Fitting a two-helix minibinder to a hemerythrin-like domain

The target is a hemerythrin-like domain-containing protein from Thermodesulfobacterium geofontis, and the chain modelled here, which may be only one domain of it, reads: MRFFNWDENLATGIPECDLQHKKLINMFNAIYDSIRLNIDKKALKEALDSLIDYFDKHFAFEEKLMEKYQYPEINIHREEHKNFKEALNKILQNPNEEINFLEVLKFFKNWWFNHILTMDKKYGPFLEAKMKK
The binder is a 71-residue minibinder, and its starting sequence was: SEEDFDKEIIKEAKREMRSIDDKFLKLRRLALPKAKDADGSDKEYIEELEETREEYPELVKEDEEEMEELQ

In silico complex, binder last:
């Protein structure tokens, strides 16, 4: 059973956004599988850092499109991206405990899934209409 | 033109993300082939990984194609 499954209900309708979403899902599954294989903790940390870096680049891409086409709710969307990154930094910068890779990965998955359904799908119809004109 | 701008935004995103794509392709290859010599607790885990490889051959193919393009 895959840790995170692509479902067409997640599609925004913007091809590059959907491609990036699918790649993120594959990255979640790769890290999950690596945790289950008991891969070296240094490699797991590097993979998690790379996932975070991908999120940063993905968020920047979404924001560039929303800004170009003057998406009305861009500020709310940017704030959600900021809140996610802040919550993640708090989890990863906790010096008192070792990183629980599975719990961090579950946090990412749950937040990301909800973010797609409540935020990314809202920009899809708007951007699709603007980009096709 | 706006179409040229969109193409450039997409191209830049793909360029910025290629090194990350490569890291995850390597990680997936490391994780997927390790399916042997486990104790009892790892045996079910390894069997599940083998089922994943059998169910999603296209993922393996995509990883191999991306590695070739990065050569």
């Amino acid at each position: 059973m895959r840790f995170f499954n692509w479902d067409e209900n997640l599609a925004t309708g913007i091809p590059e956004c959907d491609l990036q979403h699918k790649k993120l899902i594959n990255m979640f599954n790769a890290i999950y599988d690596s945790i289950r294989l008991n891969i070296d903790k240094k490699a797991l940390k590097e993979a998690l850092d790379s996932l975070i870096d991908y999120f940063d680049k993905h968020f920047a891409f979404e924001e560039k499109l929303m800004e170009k086409y003057q998406y009305p709710e861009i500020n709310i969307h940017r704030e959600e991206h900021k809140n996610f990154k802040e919550a993640l930094n708090k989890i990863l910068q906790n010096p008192n405990e070792e990183i629980n890779f599975l719990e961090v990965l579950k946090f990412f998955k749950n937040w990301w899934f909800n973010h797609i359904l409540t935020m990314d799908k809202k920009y899809g119809p708007f951007l699709e209409a603007k980009m096709k004109k | 033109s706006e179409e040229d701008f969109d193409k450039e935004i997409i191209k830049e995103a793909k360029r910025e993300m290629r090194s990350i794509d490569d890291k995850f392709l390597k990680l997936r290859r490391l994780a997927l082939p390790k399916a042997k010599d486990a104790d009892g607790s790892d045996k079910e885990y390894i069997e599940e990984l083998e089922e994943t490889r059998e169910e999603y051959p296209e993922l393996v193919k995509e990883d191999e194609e991306e590695m070739e393009e990065l050569q």

The site lies mostly on the target's helices, with M1, R2 and I39 contributed by loops. It mixes greasy surface (L19, M27, Y54, F61, L65) with charge: lysines at 22, 23, 57, 64 and 68, acids at 16, 33, 46 and 53, and an arginine at 36. In the starting model, the binder's helix 1 ran I9, I10, A13, M17, I20 and F24 along the greasy part, with charged residues around them. Its helix 2 reached D33, R36 and L37 through Y45, E48 and L49.

Every structure and every ranking below is a computed estimate of interface quality, and none has been tested by experiment. Each step is compared with the baseline, meaning the best design so far; at first that is the starting design.

1. With K to A at position 14, the binder was predicted to bind the target less avidly, so the baseline stayed as it was. K14 sits on helix 1, where its positive charge formed a salt bridge with the target's E16. Alanine has no charge to offer that acid, which probably explains the drop, although the model gave no pose firm enough to show the new contacts.

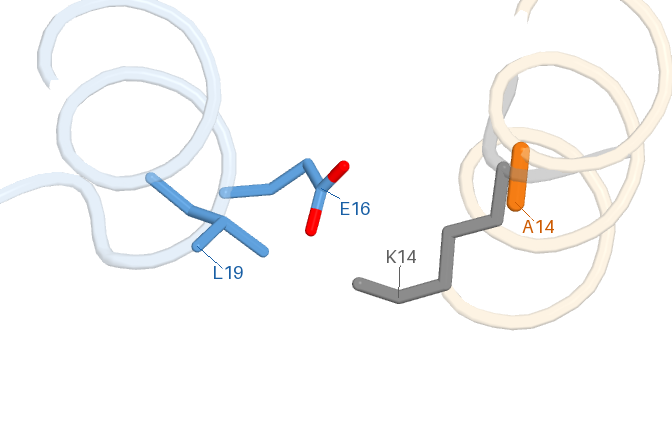
K to A at position 14, with the old side chain in gray, the new one in orange and the target's E16 and L19 in blue. Dashes in these pictures mark polar contacts in a single prediction; a bond that most other predictions lack is treated as absent in the text.

2. Given I to V at position 20, the variant was expected to fall short of the baseline, which was kept. I20, in the middle of helix 1, lay against the target's M27, S50, D53, Y54 and K57. Valine is also greasy but smaller, so it may have filled this spot less well. Again, no reliable pose was available to check that.

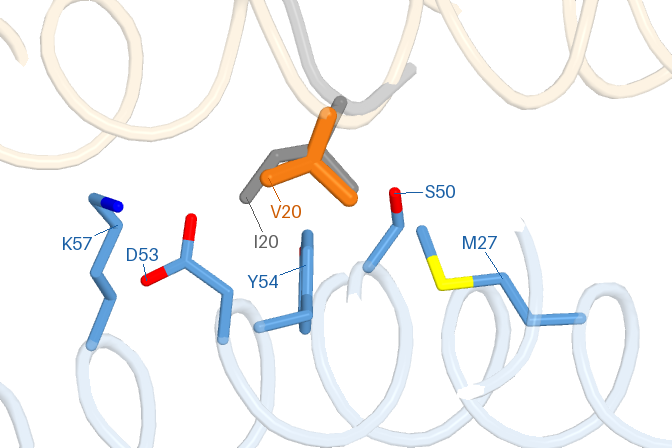
I to V at position 20, shown with the target's M27, S50, D53, Y54 and K57.

3. When E to V at position 12, A to M at position 13 and L to E at position 59 were applied together, contact with the target was predicted to weaken, and none was kept. On helix 1, E12 had paired with the target's K64 and A13 had rested on F61; on helix 2, L59 only grazed N26. Losing the negative charge opposite K64 may have hurt, but the three changes can't be separated, and the new contacts could not be modelled with confidence.

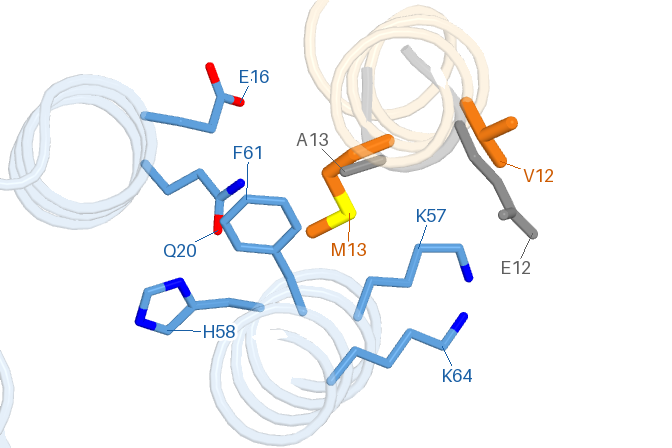
E to V at position 12 and A to M at position 13, near the target's E16, Q20, K57, H58, F61 and K64.

4. D to K at position 6, E to K at position 12 and L to A at position 59 were together expected to weaken binding, so the baseline held. D6 and E12, both on helix 1, had formed salt bridges with the target's K68 and K64, and D6 also met Y69. Lysines there would set positive charge near positive charge, a likely handicap. The share of each change, L59's included, is unknown, and the variant's pose was too uncertain to read.

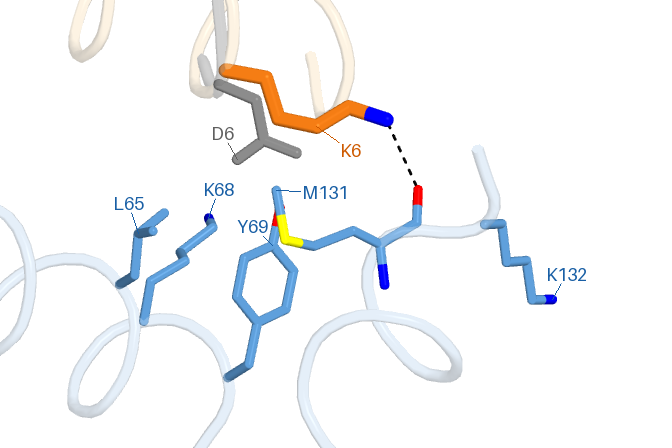
D to K at position 6, with the target's L65, K68, Y69, M131 and K132.

5. With E to I at position 16, the binder was predicted to bind less avidly, and the change was dropped. The binder's E16, on helix 1, lay along the target's K57. Isoleucine is greasy and uncharged, so it probably made a poorer neighbor for that lysine, though no dependable pose showed where it went.

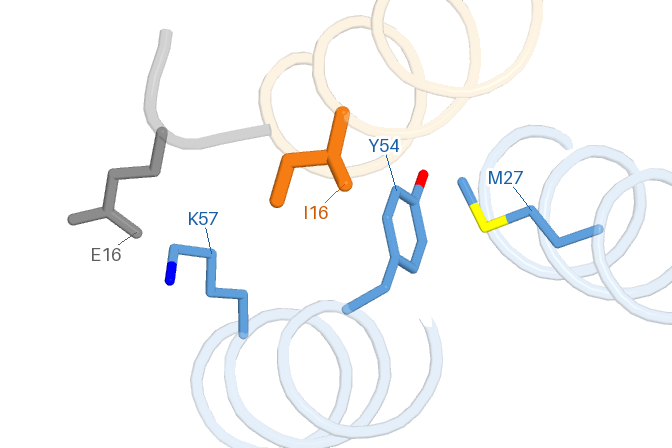
E to I at position 16, with the variant laid onto the earlier design's pose beside the target's M27, Y54 and K57.

6. Given I to E at position 20 and K to L at position 34, the variant was expected to roughly equal the baseline, which stayed in place. On helix 1, E20 kept touch with the target's S50 and Y54 and gained a salt bridge with K57, but lost M27 and came close to the like-charged D53. In the loop, L34 now rested on L37, where K34 had only brushed I39. Gains and losses may have offset each other, and the pair hides what either change did alone.

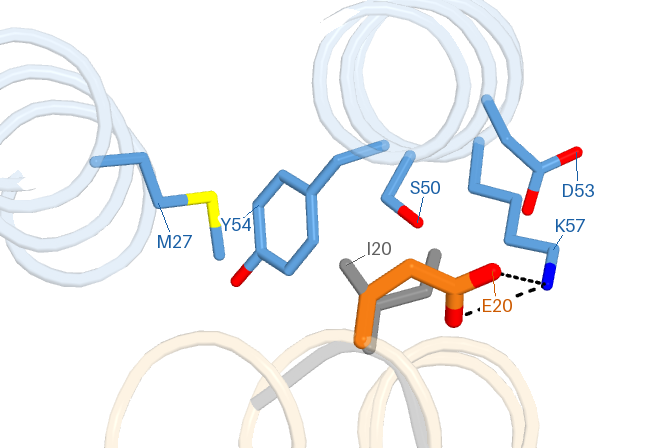
I to E at position 20, with the target's M27, S50, D53, Y54 and K57.

7. When E to D at position 2 and E to M at position 48 were applied, contact with the target was predicted to strengthen, and both were carried forward in a new baseline. Near the start of helix 1, E2 had made only a backbone hydrogen bond to K68; D2 formed a salt bridge with it, while D6 lost its own. On helix 2, E48 had paired with R36 and bonded to the backbone of M1, whereas M48 lay against D33 and L37. The greasy methionine plausibly suits L37, but the whole pose shifted, so the credit stays shared.

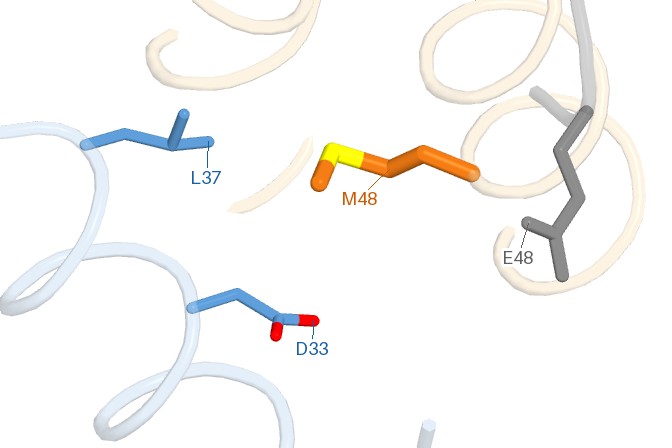
E to M at position 48, with the old binder laid onto the new pose near the target's D33 and L37.

8. M to I at position 17 was expected to weaken binding, so M17 stayed. This helix 1 residue touched the target's Q20, Y54, K57 and H58; isoleucine kept only the first two. Its shorter reach is a reasonable explanation. Farther away, on helix 2, the binder's E55 also lost its salt bridge with R2.

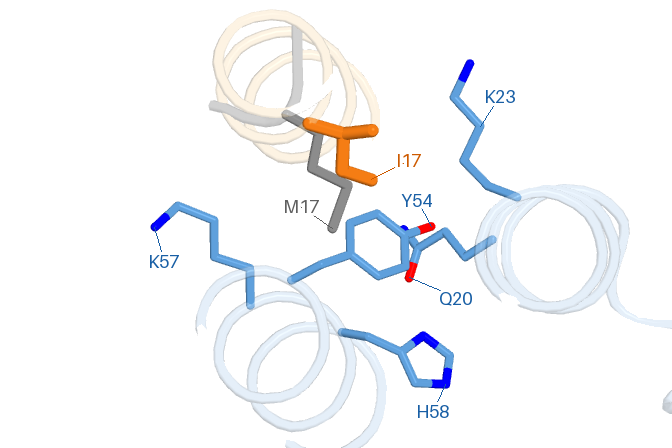
M to I at position 17, with the target's Q20, K23, Y54, K57 and H58.

9. With M to K at position 48, the binder was predicted to bind more avidly, and K48 joined the baseline. The new lysine, on helix 2, gave up D33 and L37 and only skimmed M1, so its own contacts don't explain the gain. Its neighbors did change: Y45 gained a hydrogen bond to D33, D42 took over from E44 in pairing with R36, and the binder's E51 no longer sat near the like-charged D33.

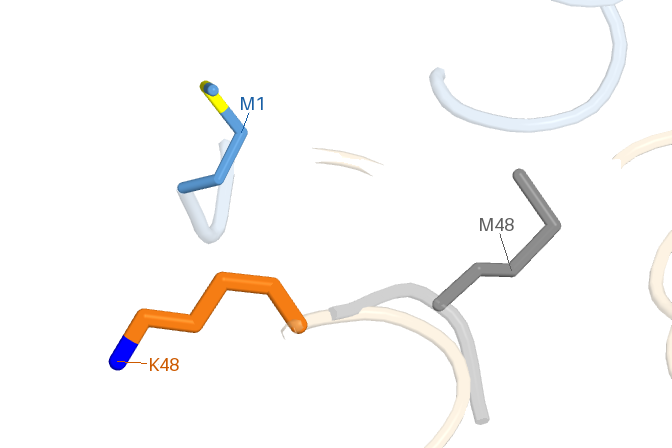
M to K at position 48, with the old binder laid onto the new pose near the target's M1.

10. Given F to E at position 5, L to V at position 27 and R to E at position 28, the variant was expected to surpass the baseline, and all three were carried forward. All sit on helix 1. F5 had lain on K68, and E5 added a salt bridge with it, a natural match of charge. V27 moved from A30 to A43 and E46, while E28 lost the salt bridge R28 had made with D33 and hardly met A30. The charge match at position 5 may have helped, but no change was tested alone.

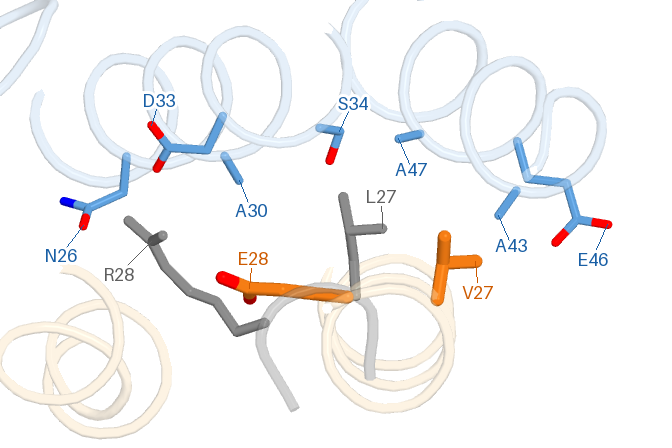
L to V at position 27 and R to E at position 28, with the target's N26, A30, D33, S34, A43, E46 and A47.

11. When F to Y at position 24, Y to H at position 56 and E to S at position 66 were applied, contact with the target was predicted to weaken greatly, and the baseline was unchanged. On helix 1, Y24 held M27 and A30 but lost A47 and S50. On helix 2, H56 swapped K23, N26 and M27 for K22 alone, and S66 made no steady contact. Lost aromatic packing at 24 and 56 is a fair suspect, but the changes came as a set.

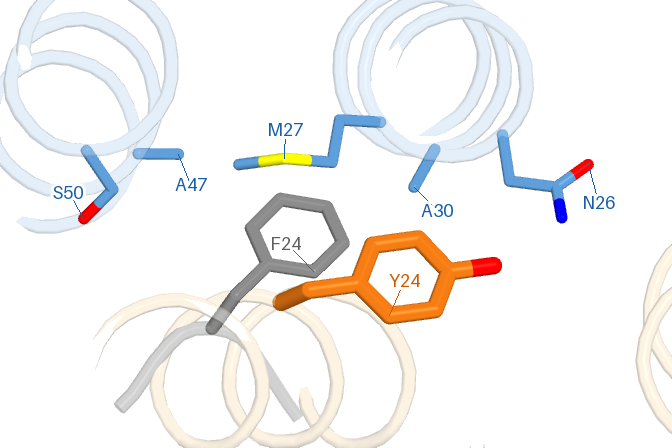
F to Y at position 24, with the target's N26, M27, A30, A47 and S50.

12. T to A at position 52 was expected to leave binding about as it was, so T52 was retained. On helix 2, threonine had both touched the target's R2 and hydrogen-bonded to it; alanine kept only the touch. That hydrogen bond probably contributed little.

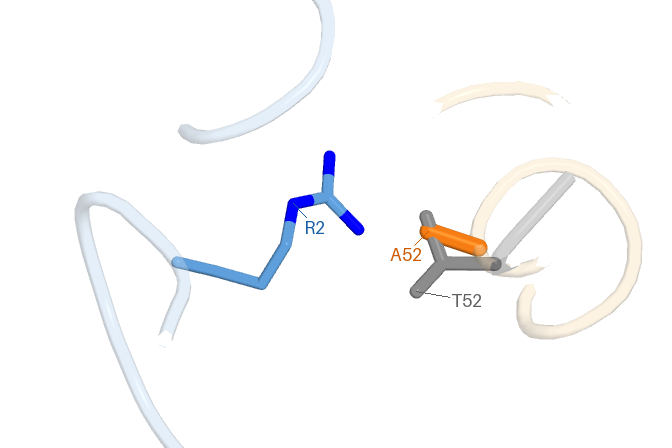
T to A at position 52, with the target's R2.

13. With L to Y at position 49, the binder was predicted to bind less avidly, and leucine remained. On helix 2, Y49 kept D33 and added L37, so its own contacts don't account for the loss. Elsewhere, P33 left L37 and D21 left K23. The bulkier ring may have disturbed its surroundings.

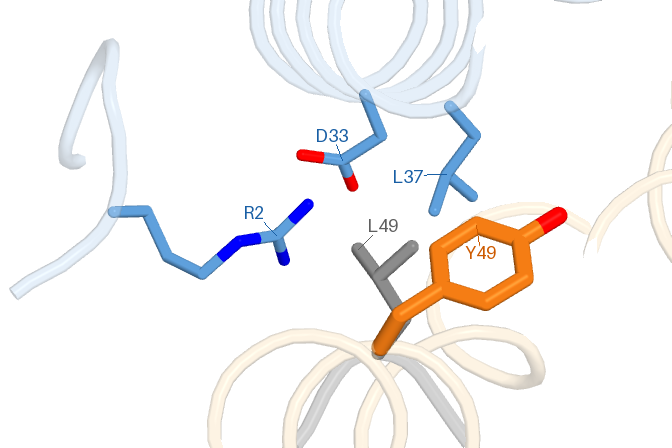
L to Y at position 49, with the target's R2, D33 and L37.

14. Given E to M at position 28, the variant was expected to surpass the baseline, and M28 was carried forward. On helix 1, both side chains met A30 only lightly, although an uncharged, greasy one may sit more easily beside alanine. Other contacts moved too: P33 reached I39, and K48 gained a backbone hydrogen bond to R2.

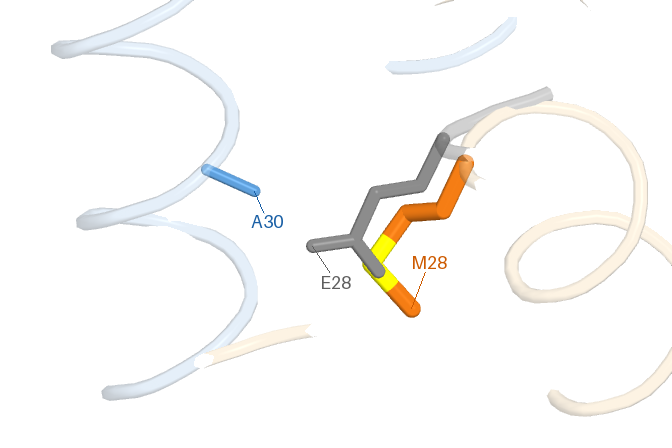
E to M at position 28, with the target's A30.

15. When A to I at position 31 and D to Q at position 63 were applied, contact with the target was predicted to weaken greatly, and neither was kept. On helix 1, I31 moved onto A30 from the edge of A43. On helix 2, D63 had paired with K23 and touched L19, while Q63 kept only a hydrogen bond to K23. Losing that charge pairing may have mattered, but A31 changed as well.

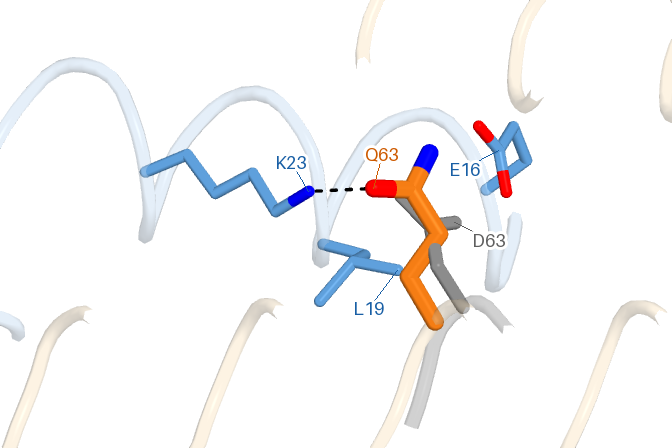
D to Q at position 63, with the target's E16, L19 and K23.

16. I to Y at position 9 was expected to weaken binding greatly, so isoleucine stayed. On helix 1, Y9 kept F61, K64 and L65 and even added a hydrogen bond to the backbone of A60. The contacts therefore don't explain so large a drop; the ring's extra bulk is one possibility.

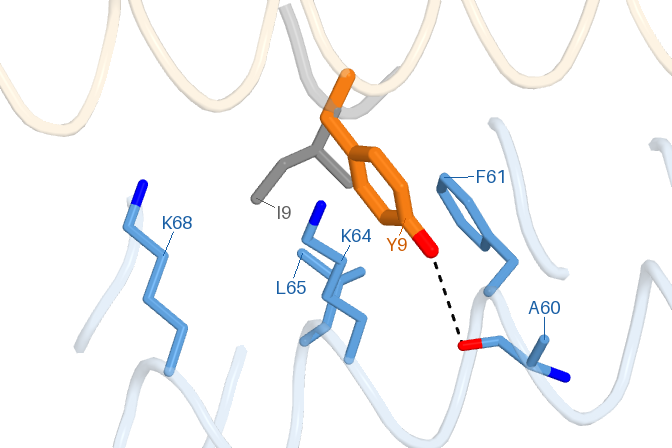
I to Y at position 9, with the target's A60, F61, K64, L65 and K68.

17. With D to L at position 6, the binder was predicted to bind about as well as before, and D6 was kept. On helix 1, L6 held M131 but lost the salt bridge with K68 and the contacts with Y69. D2 formed a salt bridge with K68 instead, which may have made up for the loss.

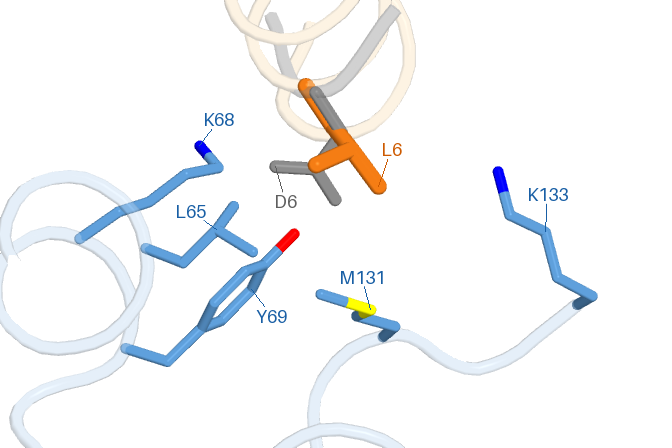
D to L at position 6, with the target's L65, K68, Y69, M131 and K133.

The best design overall was therefore the one reached at step 14, predicted to bind far better than the start. It carries D2, E5, V27, M28 and K48, and its sequence is: SDEDEDKEIIKEAKREMRSIDDKFLKVMRLALPKAKDADGSDKEYIEKLEETREEYPELVKEDEEEMEELQ

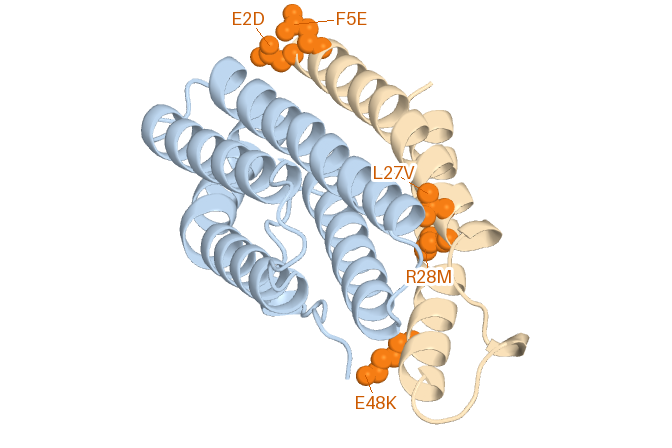
The whole final complex, with the target in pale blue, the binder in pale orange and the side chains that differ from the start as orange spheres.

What does this target want from a binder? The predictions favor a greasy stripe along helix 1, with I9, I10, A13, M17, I20 and F24 facing F61, Y54, M27 and their neighbors. Size matters there: tyrosine at 9, isoleucine at 17 and valine at 20 all ranked lower. Position 20 is not strictly greasy, since glutamate held level there, though alongside a second change.

Around that stripe, charge should oppose charge. K14 suits the target's E16, and the binder's own E16 suits K57. Near K68, acids at 2 and 5 appeared in improved designs, though never tested alone, while D6 proved replaceable by leucine. Lysines at 6 and 12, close to K68 and K64, are best avoided, with the caution that they were tried together.

On helix 2, the predictions favor lysine at 48 and leucine rather than tyrosine at 49, while 52 tolerates alanine. On helix 1, methionine at 28 outranked glutamate. Keeping F24, Y56 and D63 is prudent, but their separate worth remains unsettled, because each was changed only in company.